# Side-chain changes in a minibinder against the chaperone Skp

Target, Skp from unclassified Enterobacteriaceae: MKNFFKFTLLILIFFNLTNNQAYCCTKIVVVNIAKIFDIIPQKEKITKKLEKELYSDFLVVKKMKKLFLSKIKRLENKNLSKKSRENLEKEIKYEKKILMKKIKFYTKKNHQKQENARNKILIFIHKLINIIAEKDNYNIVLDISSIAYIKNIKDITNDVINLAIQQNNILFIL

Starting 65-residue minibinder: MTKKERRKRAVEAFSRVFDRFAFRMFNPFFGTGAGDPESSREERRAWERFLQILQRILKPLDKII

The predicted pose of the binder on its target:
């Protein structure tokens, strides 16, 4: 009888604690991730590095295109023998296939590099959001792009941007 | 139309499409809203269309060179 009463009392205490916490502490805020992505200085750094890599690949493909087109222009040489013309035509057909494979390869490679860079920036933004949510006790942070209607909800977009700037300034000072 | 004229048109079309879209495809985060979830899918569709257009332009070249 005493053990049953103690167990019942513990259940009642636990129930009251959990209910009070749920009503008291649910804080929902919103954030504009797309705006943060476009503004933060860490994007500029990653974008500059990515720009160099993509431009290098673009120059490779551009040079290959130029060489291919110049070979086609050689068909205008009136002095070509029938045999030389036939060999040039075979070379052009082969090089067309190789050029298209290279264009496809570099285009796919560069898209993958852009996706990887985008994901790095998004991971960094989520890290900043987690820092702010832990500090200010937010339970849910919603991206504004997923919301059909919003009223009277705090927007932490500027807080995230300011934190990104603060972290960037500390690094450059040091 | 002569083989020479068809070849010239194909080369010009290829160069024009390549120059217009290749720099875009190799430029990081080209366009707007790079942080938008839909942006990645739009970029994928754009480079796939670019490749398809180039293939269509060059497909008849085997017959006209």
């Amino acid at each position: 009888m005493k053990n049953f009463f103690k167990f019942t009392l513990l259940i009642l205490i636990f129930f009251n604690l959990t209910n009070n916490q749920a009503y008291c502490c649910t804080k929902i805020v919103v954030v504009n991730i797309a705006k943060i992505f476009d503004i933060i200085p860490q994007k500029e750094k990653i974008t500059k590095k990515l720009e160099k890599e993509l431009y290098s690949d673009f120059l490779v493909v551009k040079k290959m295109k130029k060489l291919f087109l110049s070979k086609i222009k050689r068909l205008e040489n009136k002095n070509l023998s029938k045999k030389s013309r036939e060999n040039l035509e075979k070379e052009i057909k082969y090089e067309k296939k190789i050029l298209m494979k290279k264009i496809k390869f570099y285009t796919k490679k560069n898209h993958q590099k852009q996706e990887n860079a985008r994901n790095k920036i998004l991971i960094f933004i989520h890290k900043l959001i987690n820092i702010i949510a832990e500090k200010d006790n937010y339970n849910i942070v919603l991206d504004i792009s997923s919301i059909a209607y919003i009223k009277n909800i705090k927007d932490i977009t500027n807080d995230v941007i300011n934190l990104a700037i603060q972290q960037n300034n500390i690094l450059f000072i040091l | 139309m002569t083989k020479k004229e068809r070849r010239k048109r194909a080369v010009e079309a290829f160069s024009r499409v390549f120059d217009r879209f290749a720099f875009r495809m190799f430029n990081p985060f080209f366009g707007t809203g790079a942080g938008d979830p839909e942006s990645s899918r739009e970029e994928r569709r754009a480079w796939e269309r670019f490749l398809q257009i180039l293939q269509r332009i060059l497909k008849p070249l085997d017959k006209i060179i």

The binder's two helices and connecting loop lay along Skp's helices, where hydrophobic target residues (F58, L75, M100, I103) sat among charged ones (K65, K96, E115, R118). All structures and binding outcomes here came from computation rather than experiment. Each variant combined several changes to the running best binder, so explanations for individual changes are inferences.

## G35->R, S40->E, L54->A, L58->Y

Loop residue G35 grazed target R118. In helix 2, S40 hydrogen-bonded to target E115, while L54 and L58 covered target M100. These changes were predicted to reduce affinity sharply. A54 made little contact, Y58 lost target K96, and E40 disengaged. Lost packing, and repulsion between R35 and target R118, probably contributed.

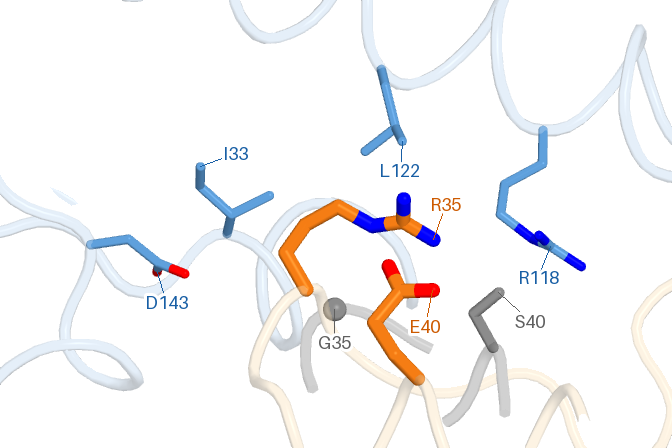
G35->R and S40->E near target R118 and L122, with old side chains gray, new ones orange and target residues blue. Throughout, dashed lines are the polar contacts of just the one model drawn; the text goes by what most predictions agree on, which may be fewer bonds.

## A22->I, F23->L, F26->M

In helix 1, A22 and, faintly, F23 touched target F58; F26 contacted target D57, F58, Y106 and N110. With these changes, the target was predicted to be held about as tightly. I22 and M26 both retained target F58, suggesting that position 26 needed no aromatic ring.

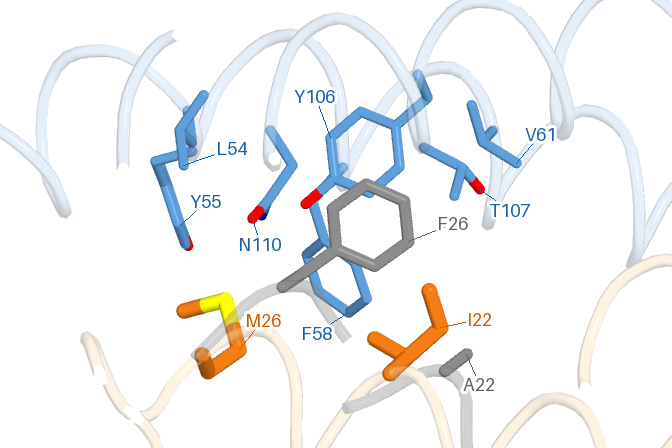
F26->M and A22->I near target Y55 and F58.

## F26->H, P28->A, I65->V

Binder F26 rested against target F58, loop residue P28 against target T47, L50, E51 and L54, and terminal I65 against target L75, E89, I92 and K93. The variant showed a predicted loss of affinity. H26 reached only target L54, A28 lost proline's contacts, and V65 lost target K93, probably leaving less nonpolar surface buried.

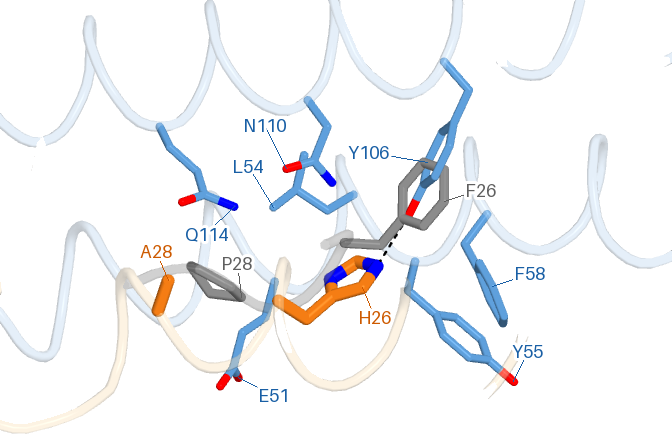
F26->H and P28->A near target L54 and F58.

## S39->D, R44->K, L51->F

In helix 2, S39 lacked a stable partner, R44 grazed target H111, and L51 contacted target I103, K104 and T107. The modelled interaction was roughly preserved. K44 lay against target H111 and F51 exchanged target T107 for M100, apparently an even trade.

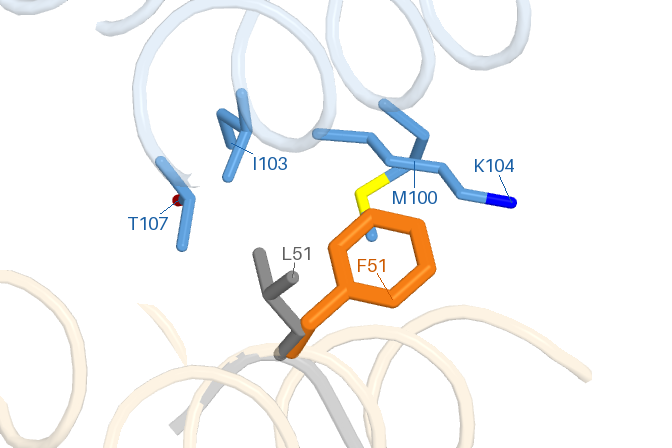
L51->F near target M100, I103 and K104.

## R7->Q, A22->E, S39->A

Helix 1 residue R7 lay across target I72 and L75, A22 met target F58, and S39 was unengaged. The combination was predicted to be strongly unfavorable for binding. Q7 only brushed the target, and E22 placed a carboxylate against target F58, where shedding water was probably costly.

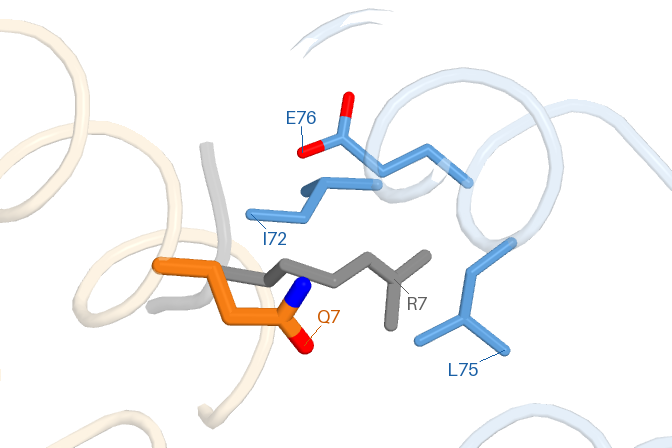
R7->Q near target I72, L75 and E76.

## F26->M, R44->D, F50->Y

Binder F26 spanned target F58 and Y106, R44 skimmed target H111, and F50 skimmed target I103 and T107. The resulting binder was predicted to grip less firmly. D44 hydrogen-bonded to target H111, while Y50 had no lasting contact. Because F26->M had been tolerated earlier, the other changes were likelier causes.

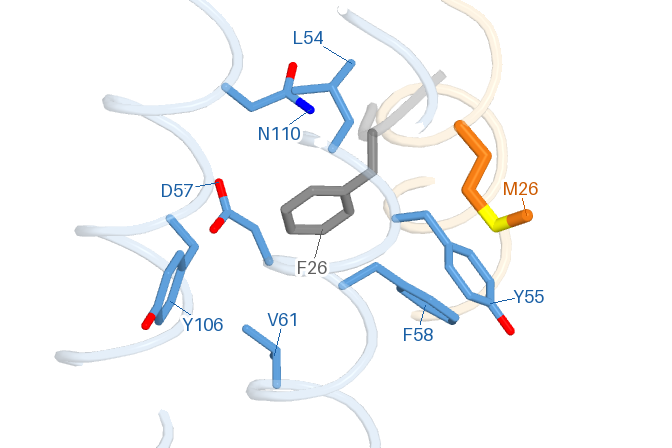
F26->M near target Y55, F58 and Y106.

## S15->N, F26->L, I65->L

In helix 1, S15 grazed target K65 and F26 contacted target F58; terminal I65 met target L75 and I92. These changes were predicted to enhance affinity, and the variant became the running best. N15 hydrogen-bonded to target K65, L26 covered target Y55 and F58, and L65 kept isoleucine's partners. Adding a polar bond while retaining hydrophobic packing plausibly helped.

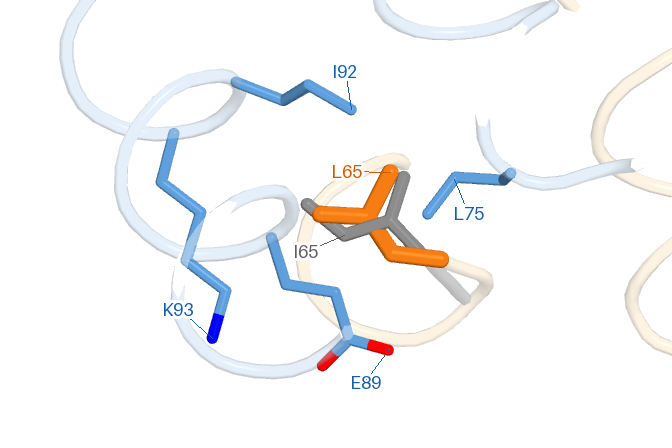
I65->L near target L75, E89, I92 and K93.

## F14->Y, F21->H, E43->R, R44->T

In helix 1, F14 nestled among target K65, L69 and I103, and F21 touched target T107. Binder E43 formed a salt bridge with target R118; R44 brushed target H111. With these changes, the target was predicted to be held far more weakly. H21 and T44 gained hydrogen bonds, and R43 paired with target E115 but approached the like-charged R118. Y14 kept its neighbors, though burying its hydroxyl may have been costly.

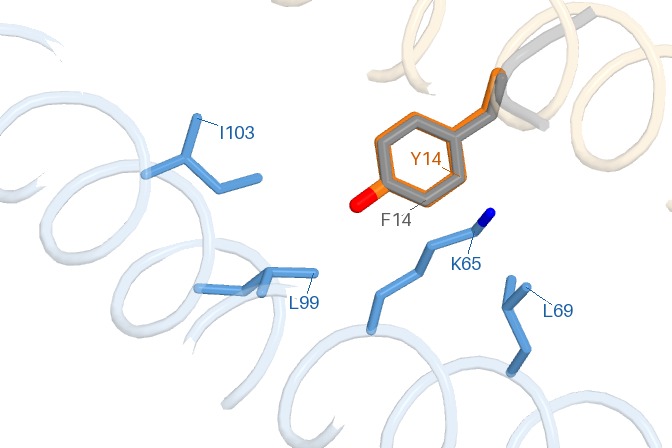
F14->Y near target K65, L69 and I103.

## F14->Q, N15->D, W47->H, L51->W

Binder F14 and L51 both contacted target I103, N15 bonded to target K65, and W47 covered target T107, N110 and H111. The variant showed a large predicted loss of affinity. Q14 and H47 made only glancing contacts, and W51 retained only target K104. Lost packing apparently outweighed D15's salt bridge to target K65.

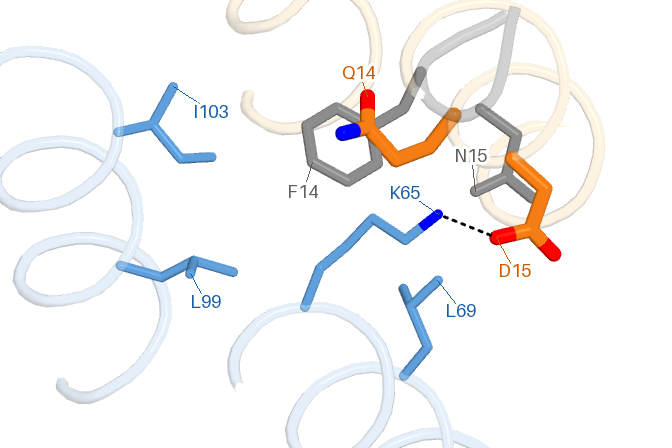
F14->Q and N15->D near target K65 and L69.

## F21->A, S40->A, L65->E

Binder F21 touched target T107, S40 bonded to target E115, and L65 lay against target L75 and I92. The modelled interaction was weakened. Both alanines gave up those interactions, and E65 made only a backbone hydrogen bond to target E89, suggesting that charge substituted poorly for hydrophobic packing there.

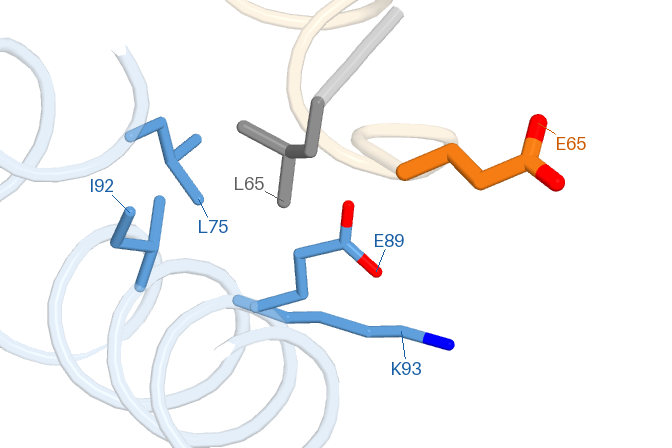
L65->E near target L75, E89 and I92.

## F14->D, R24->T, T32->Y, W47->T

Binder F14 contacted target L69 and I103, and W47 covered target T107 and H111; R24 and T32 grazed target Q114 and D38, respectively. The set was predicted to be strongly unfavorable for binding. The binder could not be placed reliably, leaving its contacts unknown. Charge at the largely nonpolar site of binder position 14 was one plausible cause.

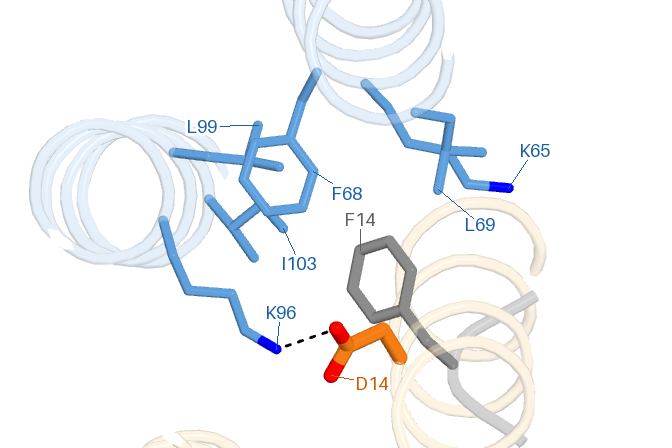
F14->D in an uncertain placement, with target K65, L69 and I103.

## R7->Q, V11->I, L26->K

Along helix 1, R7 met target L75, V11 met target L69 and I72, and L26 met target Y55 and F58. The resulting binder was predicted to grip far less firmly. Q7 shifted to target I72, which I11 lost. K26 kept leucine's aromatic partners, probably at the price of partly burying a charge.

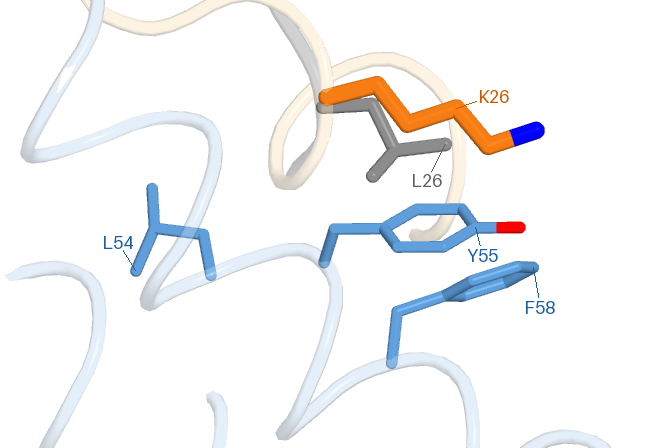
L26->K near target L54, Y55 and F58.

## S40->R, R44->Q, W47->I, K59->D

Along helix 2, S40 bonded to target E115 and W47 covered target T107, N110 and H111; R44 and K59 brushed target H111 and K96, respectively. These changes were predicted to enhance affinity and were carried forward. R40 formed a salt bridge with target E115 and a hydrogen bond with N119, Q44 bonded to target H111, and I47 retained target T107 and H111. The new bonds may have outweighed R40's proximity to target R118.

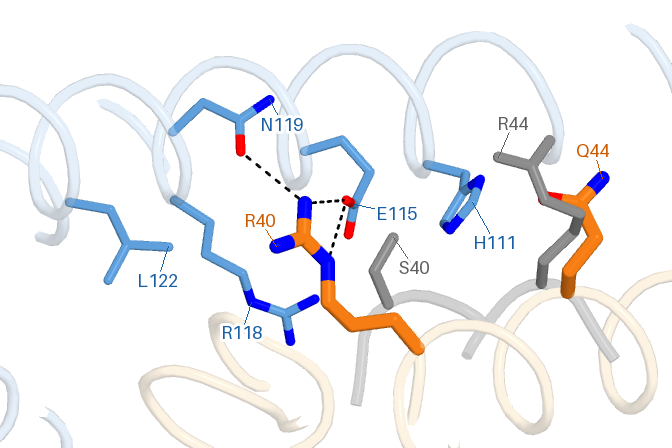
S40->R and R44->Q near target H111, E115, R118 and N119.

## T32->M, D36->S, Q55->E

In the loop, T32 hydrogen-bonded to target R118 and D36 was unengaged; in helix 2, Q55 touched target M100. The target was predicted to be held about equally tightly, so the running best stood. M32 lost threonine's bond, while E55 gained a salt bridge to target K104, possibly offsetting it.

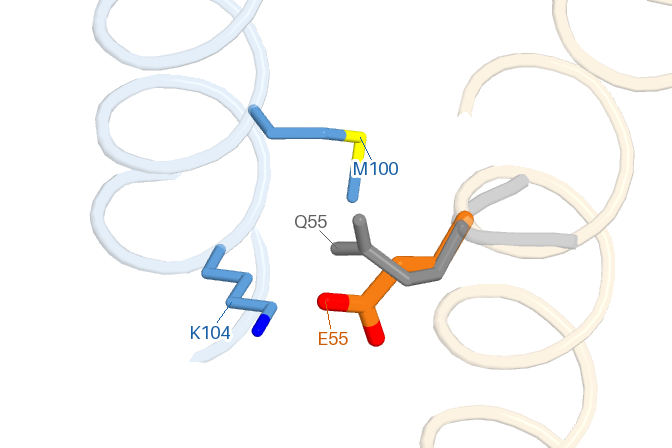
Q55->E near target M100 and K104.

## F21->L, M25->L, T32->M, D62->E

Binder F21 grazed target T107, M25 contacted target T107, N110 and Q114, T32 bonded to target R118, and D62 paired with target K96. The variant showed a predicted gain in affinity and became the running best. L25 and E62 kept the same partners, while L21 and M32 touched only lightly. These contacts did not explain the gain, although binder L58 newly reached target F68.

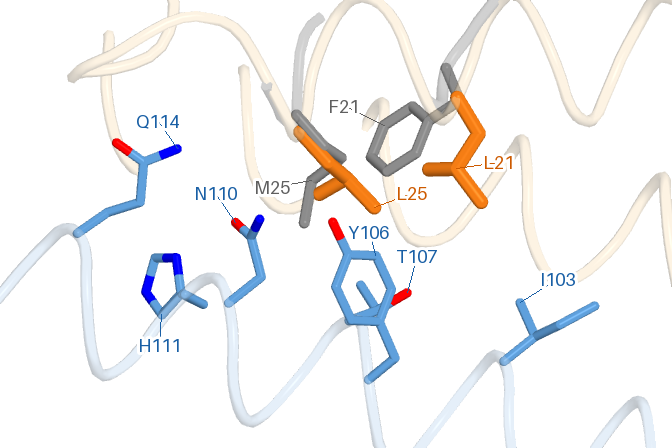
M25->L and F21->L near target T107, N110 and Q114.

## K4->E, L21->N, R40->K, L51->P

Binder K4 touched target E76, L21 skimmed target I103, R40 paired with target E115, and L51 met target K104 and T107. The modelled interaction was weakened. E4 and N21 disengaged, and K40 lacked the salt bridge. P51 kept contact but may have destabilized helix 2.

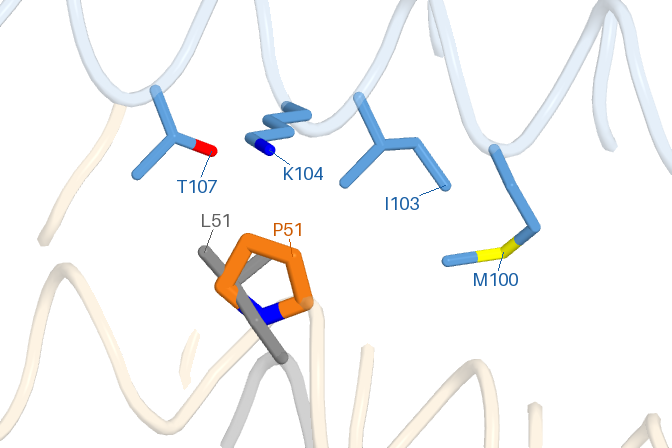
L51->P near target I103, K104 and T107.

## Final design and target preferences

The overall best carried S15->N, F21->L, M25->L, F26->L, T32->M, S40->R, R44->Q, W47->I, K59->D, D62->E and I65->L. It was predicted to bind far better than the start, with a confidently modelled interface.

Final sequence: MTKKERRKRAVEAFNRVFDRLAFRLLNPFFGMGAGDPESRREEQRAIERFLQILQRILDPLEKIL

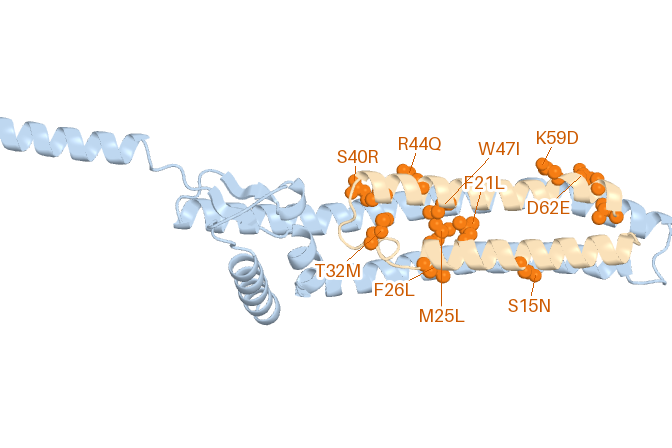
The final complex, with the target pale blue, the binder pale orange and changed side chains as orange spheres.

The predictions favored an extended hydrophobic binder face: F14 and F18 against target K65 and I103, L26 against target Y55 and F58, P28 and F29 around target T47, F37 and I121, and leucines at 51, 54, 58, 61 and 65 running from target T107 to L75. Around it, they favored matched polar groups: N15 for target K65, R40 for target E115, and an acid at 62 for target K96.

They disfavored variants with more polar residues at binder position 14, charge at 22, 26 or 65, glutamine at 7, alanine at 28 or 54, or proline at 51, although none of these changes was tested alone. New hydrogen bonds or salt bridges generally did not rescue predicted binding when central hydrophobic packing was lost.